# Substitutions in a nanobody designed against immunity protein Imm1

The target was the immunity protein Imm1, or possibly a single domain of it. Its site consisted mainly of β-strands and adjoining loops, with hydrophobic side chains lying among charged ones. The binder was a 120-residue nanobody, numbered sequentially along its chain rather than by an antibody scheme.

Target sequence: MDVLWSATDLESGRSSAIERHSGIEELADHFTALRSRGRGYVEVRRPGSEFPLLTLGFQDNHAVIHVFGDAERSSLLIGDGTAASDASVHVPIMDDLVVFSGDLALDVDRAWITVHHFIRTGRPAELGEWREL

Starting nanobody: QVQLVETGGGLVQAGGSLRLSCAASGNLRNVLMMGWFRQAPGKQRELVAAIYFEGPTEYADSVKGRFTISRDNTKGSVYLQMNSLKPEDTAVYYCAAQAIRPRGYKYDYWGRGTQVTVSS

Modelled complex:
């Protein structure tokens, strides 16, 4: 199952815009390495389509997912309740930590399952409820 | 493109108050944060207060309890209420916005700044 993706570079710890085309196993290995370091940022899309583009930013056990349906529009996936709605969670967007309310946080392992489902189906609507930015 | 224009700066005595306004215009989609930074002469620009998508706020420790950031969602305007002002709050205050775009691009937008001077 092929995916196009870019991610936080493992050696430098900085976000890379260089897009890789690989099987999902290479992305999964990269994500596992980022998990062991405690934070990371990943962008994914399916071959043959520039959009939808899905992003995952995480720090420790909290993740936030964006989808871009086109160059102009983005939405945030409503979280799974892992964080309290009045809490603040910090996750990287590229190289910068950004603050989100806790109702937008997913458990990071569930977030990975969500990304895997997107790569398999290409259907963002199946991932859950979205809040437009 | 986002354009930011600050107003409300000026001269005020210690213990006084000011309210800064930031008028935002242009394409405000994908804005994750708006906020206020300040820069005193000879110092680096520092975050004063930020408001994030759907409401989380952050404050510099030096202003907690004295400054309040708020947002008018209908106008896209952002405000900084500054109470109990001290001479060390003297600086140029900048409105800023952070937006995200696909393919890993992030854009920071800045206003021109407004001077706040607090006399003893």
């Amino acid at each position: 199952m092929d995916v196009l993706w870019s991610a936080t570079d493992l050696e430098s710890g900085r976000s890379s815009a260089i897009e890789r085309h690989s099987g999902i196993e290479e992305l999964a290995d990269h994500f596992t390495a980022l998990r062991s370091r405690g934070r990371g940022y990943v962008e994914v899309r399916r071959p043959g389509s520039e959009f939808p583009l899905l992003t995952l930013g995480f720090q420790d056990n909290h993740a936030v997912i964006h989808v871009f349906g086109d160059a102009e529009r983005s939405s945030l996936l409503i979280g799974d309740g892992t964080a309290a709605s009045d809490a603040s969670v910090h996750v990287p967007i590229m190289d910068d930590l950004v603050v989100f309310s806790g109702d937008l946080a997913l458990d990071v392992d569930r977030a990975w399952i969500t990304v895997h489902h997107f790569i398999r189906t290409g259907r963002p609507a199946e991932l859950g409820e979205w809040r437009e930015l | 493109q986002v354009q930011l224009v600050e107003t409300g700066g000026g001269l005020v005595q210690a213990g006084g108050s000011l309210r800064l306004s930031c008028a935002a215009s242009g394409n405000l989609r994908n804005v994750l944060m708006m906020g206020w930074f300040r820069q005193a002469p000879g110092k680096q620009r520092e975050l004063v207060a930020a408001i994030y998508f759907e409401g989380p706020t952050e404050y510099a420790d030096s202003v907690k309890g004295r400054f309040t950031i708020s947002r008018d969602n209908t106008k896209g305007s952002v405000y900084l209420q500054m109470n109990s002002l001290k001479p060390e709050d003297t600086a140029v205050y900048y409105c800023a916005a952070q937006a995200i775009r696909p393919r890993g691009y992030k854009y920071d937008y800045w206003g021109r700044g407004t001077q706040v001077t607090v006399s003893s």

All structures and effects were derived by computation, and none was measured. Each mutant was compared with the parent sequence, meaning the best design up to that point. Substitutions always refer to the nanobody.

## Tyr52Asp/Ile100Met

Tyr52Asp/Ile100Met caused a steep drop in predicted binding. In the parent sequence, Tyr52 of CDR2 had packed against target Val98 and Val99, and Ile100 of CDR3 against target Phe68 and Ile93. The mutant could not be placed reliably. A carboxylate plausibly suited the valines poorly, although the two substitutions could not be separated.

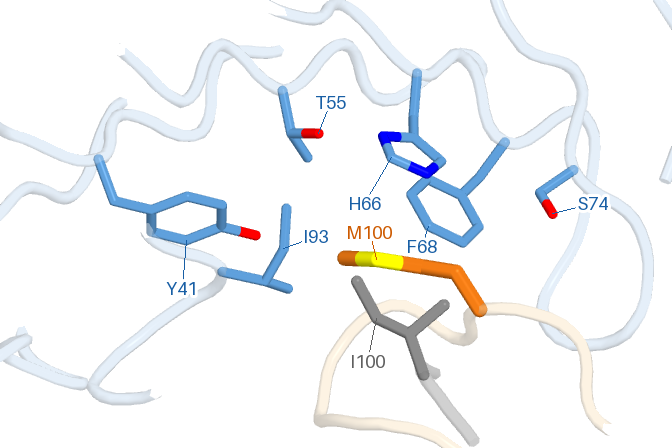
Ile100Met near target Tyr41, Phe68 and Ile93, with the old side chain in gray, the new one in orange and target residues in blue. These views use one predicted model apiece and draw its polar contacts as dashes; the discussion ignores those that don't recur across predictions.

## Arg101Asp/Pro102Val

With Arg101Asp/Pro102Val, modelled binding weakened greatly. Within CDR3, Arg101 had only grazed target Phe68, whereas Pro102 had rested on target Phe51, Phe68 and Ala71. No dependable complex emerged, and either the charge reversal or an altered loop shape could have been responsible.

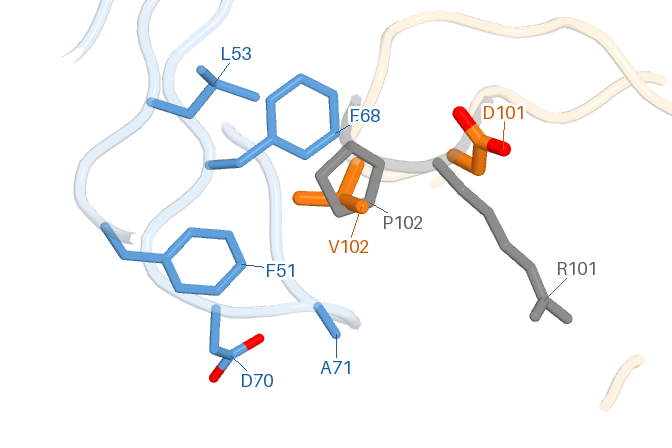
Arg101Asp/Pro102Val beside target Phe51, Phe68 and Ala71.

## Pro56Phe

Pro56Phe was evaluated as highly unfavorable for predicted binding. The CDR2 proline had lain against target Val99 and Ser101, and the mutant's position was uncertain. Phenylalanine kept the hydrophobic character but presumably lacked proline's compact shape and backbone restraint.

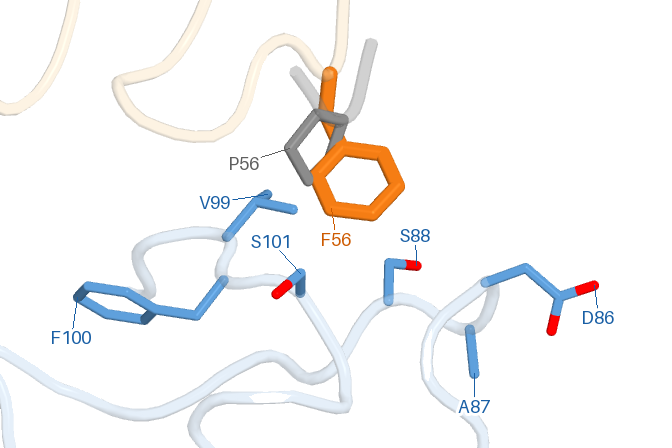
Pro56Phe beside target Val99, Phe100 and Ser101.

## Asn27Arg/Gly104Tyr

Asn27Arg/Gly104Tyr lowered binding, according to the model. Asn27 of CDR1 had brushed target Glu72, and the backbone of Gly104 in CDR3 had hydrogen-bonded to target Glu43. A bulky ring may have disturbed that bond, but without a trustworthy structure neither substitution could be singled out.

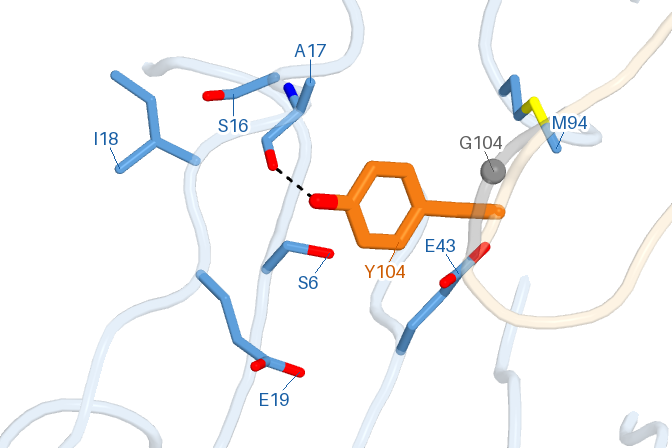
Gly104Tyr near target Ser6, Ala17, Glu43 and Met94.

## Val31Ile

With Val31Ile, predicted binding improved, and the mutant became the parent sequence. Both the old and the new CDR1 side chain made only marginal contact with target Leu133, so the contacts did not explain the gain.

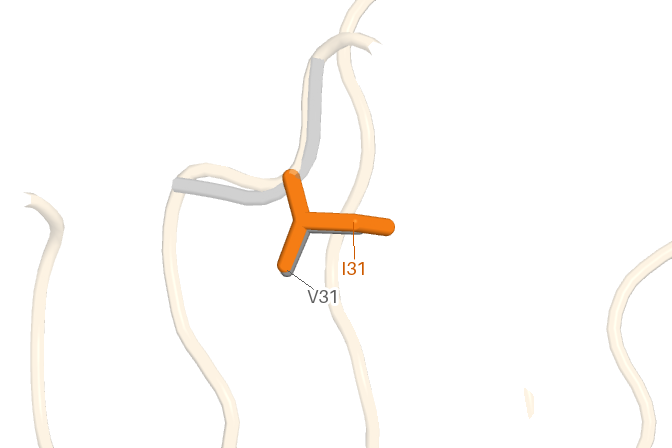
Val31Ile, with no target residue close enough to be drawn.

## Pro56Phe with Ile31 present

Pro56Phe, evaluated on the new parent sequence, was again predicted to be very unfavorable. It replaced the proline that met target Val99 and Ser101 and left the binding mode unresolved. Ile31 evidently did not compensate.

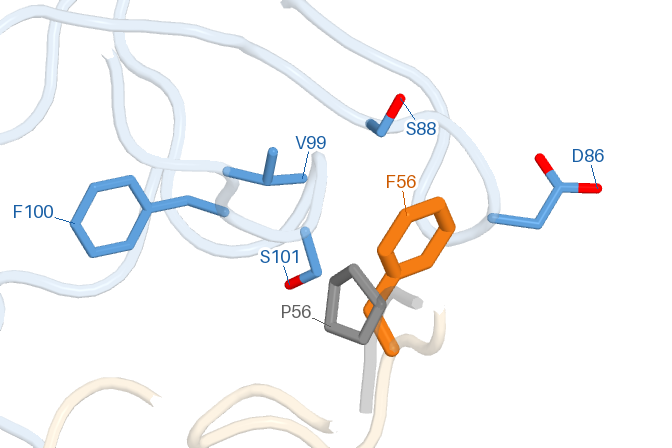
Pro56Phe near target Ser88, Val99 and Ser101.

## Pro56Val/Ile100Arg

Pro56Val/Ile100Arg sharply reduced computed binding, and no credible complex was obtained. The mutant removed the proline from target Val99 and Ser101 and introduced a charge where isoleucine had met target Phe68 and Ile93. Either could have been costly, since valine restrains the backbone less and arginine is hard to bury.

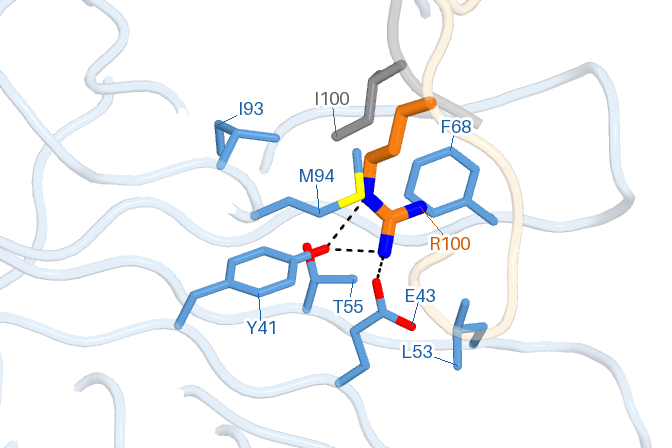
Ile100Arg among target Tyr41, Phe68, Ile93 and Met94.

## Asn30Tyr

With Asn30Tyr, expected binding weakened severely. The CDR1 asparagine had hydrogen-bonded to the backbone of target Glu72 and Ser74, and also to the Ser74 side chain. The mutant had no well-defined placement, probably because tyrosine could not reproduce the close-range bonding of a small amide.

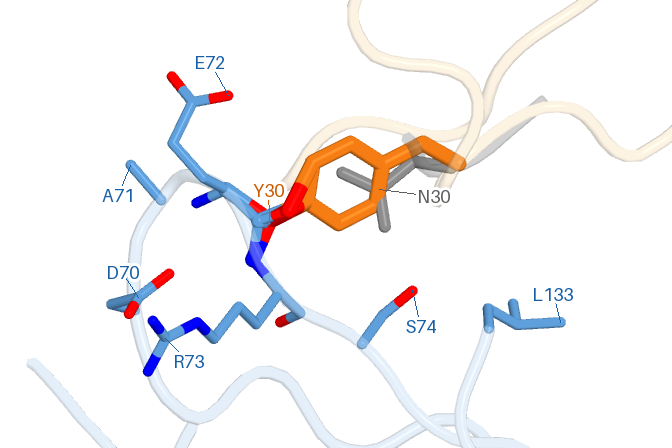
Asn30Tyr beside target Glu72, Arg73 and Ser74.

## Ile100Phe/Lys106Leu

Ile100Phe/Lys106Leu was evaluated as favorable for predicted binding and was carried forward. Nanobody Phe100 kept the isoleucine's contacts with target Phe68 and Ile93 and also reached target Tyr41 and His66. Leu106, also in CDR3, gave up the lysine's salt bridge to target Asp96, but still packed on Asp96 and Met94 and added Ile93. Nanobody Arg103 lost a backbone hydrogen bond to target Glu43. Broader packing in this largely aromatic and aliphatic patch apparently outweighed the polar losses, though neither substitution was tested alone.

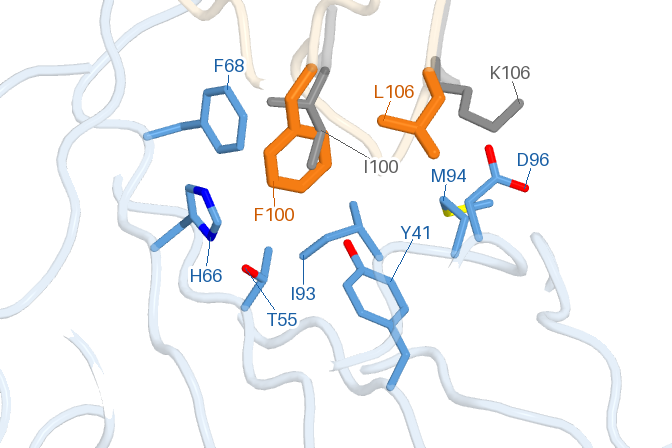
Ile100Phe/Lys106Leu against target Tyr41, His66, Phe68, Ile93, Met94 and Asp96.

## Arg101Gly/Pro102Asn

Arg101Gly/Pro102Asn made modelled binding fall steeply. It removed the arginine's glancing contact with target Phe68 and the proline's packing on target Phe51, Phe68 and Ala71. The mutant could not be positioned with confidence, and the cause again could not be assigned to one position.

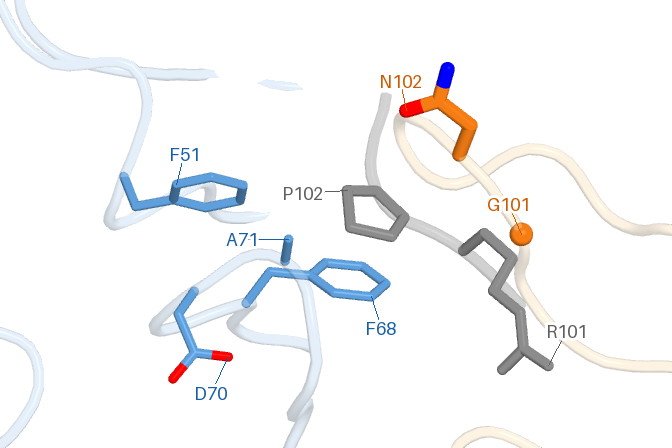
Arg101Gly/Pro102Asn, laid onto the earlier design's pose, near target Phe51, Phe68 and Ala71.

## Gly104Asn

With Gly104Asn, predicted binding held roughly steady, and the parent sequence was retained. Glycine had by then only skimmed target Glu43 and Met94. Asparagine hydrogen-bonded to target Ser6 and Glu43, bound Glu43 through its backbone as well, and packed on Ala17 and Glu43. These contacts brought no clear benefit, perhaps because they replaced bonds to water.

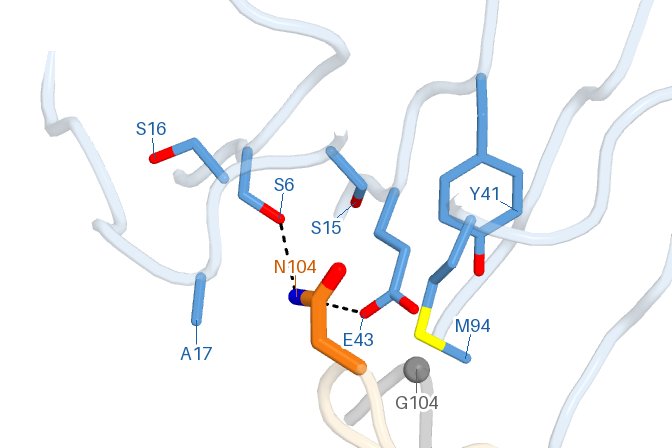
Gly104Asn beside target Ser6, Ala17 and Glu43.

## Asn30Asp/Leu32Glu

Asn30Asp/Leu32Glu was judged strongly unfavorable for computed binding and gave no reliable structure. Asn30 had bonded to target Glu72 and Ser74, while Leu32 of CDR1 had nestled among target Ile93, Val98, Phe100 and Leu133. Aspartate lacks the amide's hydrogen-bond donor, and glutamate would bring charge into a hydrophobic cluster, so both were plausible causes.

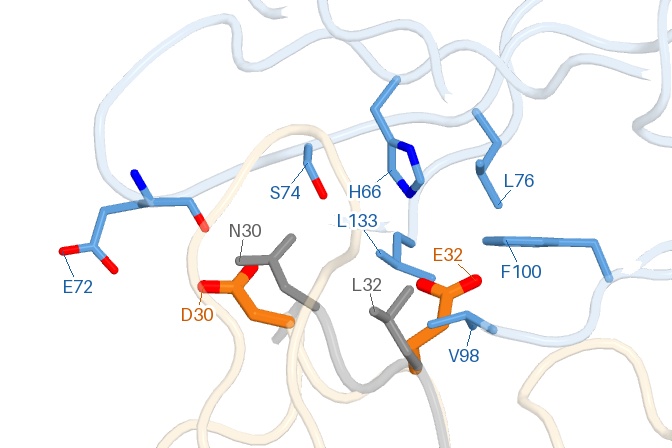
Asn30Asp/Leu32Glu, laid onto the earlier design's pose, near target Glu72, Ser74, Val98, Phe100 and Leu133.

## Pro56Ser

Pro56Ser greatly diminished binding in the model, leaving the nanobody's placement uncertain. Proline had packed on target Val99, Phe100 and Ser101. Because small serine fared as poorly as large phenylalanine, bulk alone was an unlikely explanation, and the ring's fit or rigidity seemed to matter.

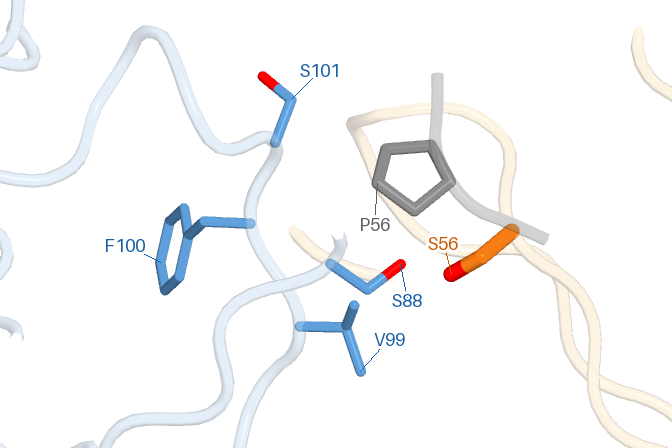
Pro56Ser beside target Ser88, Val99, Phe100 and Ser101.

## Glu54Gly/Gln98Phe

With Glu54Gly/Gln98Phe, predicted binding weakened substantially. Glu54 of CDR2 had packed against target Arg131 and formed a salt bridge with it, whereas glycine merely grazed target Ser101. Gln98 of CDR3 had hydrogen-bonded to target Asp96, whereas phenylalanine found no persistent partner. Both charged target residues thus lost a polar contact, and either loss may have contributed.

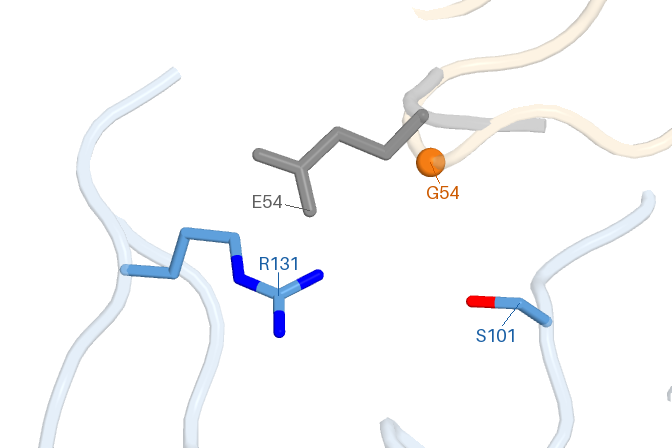
Glu54Gly near target Ser101 and Arg131.

## Gly104Asn/Tyr105Arg

Gly104Asn/Tyr105Arg was evaluated as favorable for modelled binding and became the parent sequence. In place of glycine's faint contacts, Asn104 hydrogen-bonded to target Ser6, bound Glu43 through its backbone, and packed on Ala17 and Met94. Arg105 lightly touched target Met94, where the CDR3 tyrosine had made no lasting contact. Nanobody Glu54 also came near the like-charged target Asp103. Since Gly104Asn alone had been neutral, the gain probably required the change at 105, although its slight contact offered little explanation.

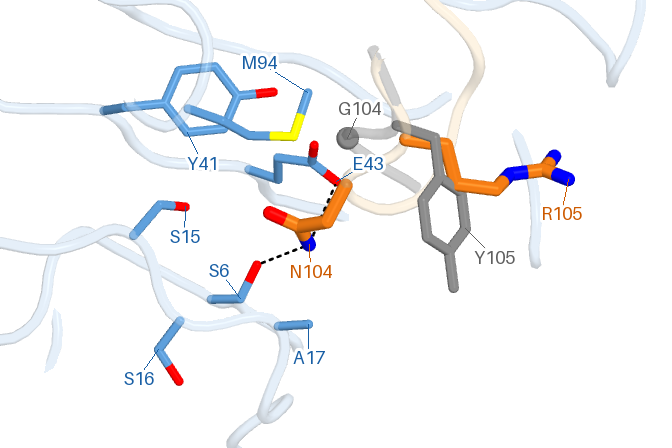
Gly104Asn/Tyr105Arg near target Ser6, Ala17, Glu43 and Met94.

## Pro102Gly

Pro102Gly raised predicted binding and was kept. Proline's packing on target Phe51, Phe68 and Ala71 gave way to weak contacts with target Glu43, Leu53 and Phe68, and nanobody Phe100 and Leu106 ceased to pack on target Met94. These losses did not account for an improvement, but glycine may have let CDR3 settle more comfortably. The earlier declines at this position could therefore have reflected the replacement of Arg101, or a poor fit of valine and asparagine at 102.

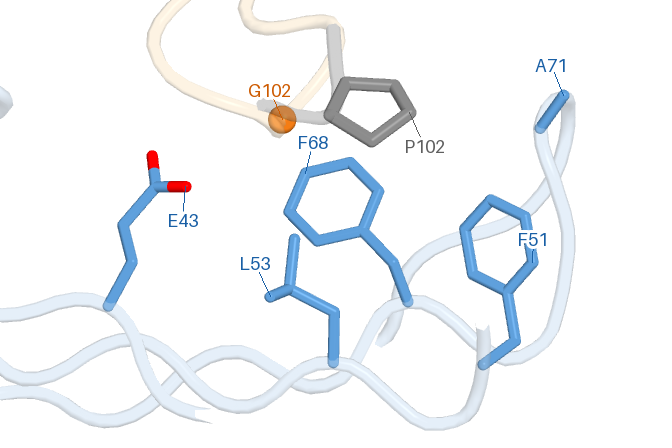
Pro102Gly near target Glu43, Phe51, Leu53, Phe68 and Ala71.

## Arg105Lys

With Arg105Lys, expected binding was essentially unchanged, and arginine was retained. It had brushed target Ala71 and Met94, while lysine brushed only Met94. The two long, positive side chains appeared interchangeable at this peripheral position.

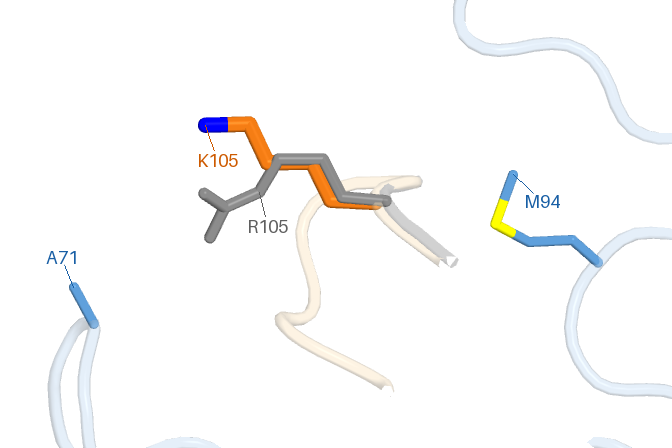
Arg105Lys near target Ala71 and Met94.

## The resulting design and the preferences of the site

The best design carried Val31Ile/Ile100Phe/Pro102Gly/Gly104Asn/Tyr105Arg/Lys106Leu. Its interface was modelled with confidence, and it was predicted to bind far better than the starting nanobody.

Final nanobody: QVQLVETGGGLVQAGGSLRLSCAASGNLRNILMMGWFRQAPGKQRELVAAIYFEGPTEYADSVKGRFTISRDNTKGSVYLQMNSLKPEDTAVYYCAAQAFRGRNRLYDYWGRGTQVTVSS

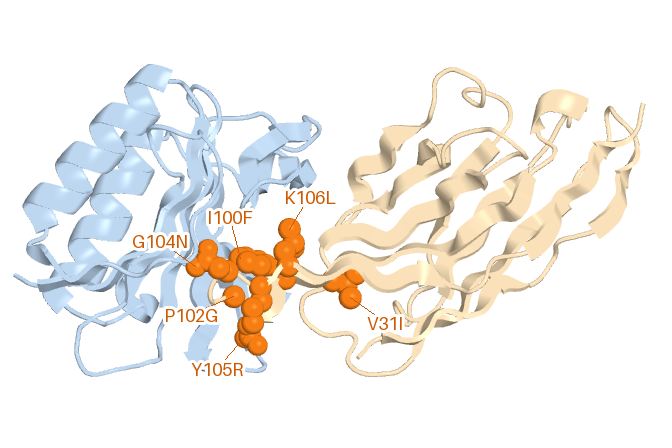
The final complex, with the target in pale blue, the nanobody in pale orange and the side chains that differ from the start as orange spheres.

The predictions favored a hydrophobic center. This comprised an aromatic residue at nanobody position 100 against target Tyr41, His66, Phe68 and Ile93, supported by Leu106, together with Leu32 and Tyr52 around target Val98. Nanobody Phe53, which was never varied, packed on target Leu76, Leu104, Arg131 and Leu133.

Around this center, the favored design kept short or charge-matched polar partners: nanobody Asn30 for target Glu72 and Ser74, Glu54 for target Arg131, and Gln98 for target Asp96. The predictions also favored proline at 56, isoleucine at 31, glycine at 102, and asparagine at 104 paired with arginine or lysine at 105.

The clearest changes to avoid, according to the model, were replacing Pro56 and putting a bulky ring at position 30. Charge at 32, 52 or 100, loss of Arg101, and removal of Glu54 or Gln98 were also disfavored, although that evidence came only from double mutants.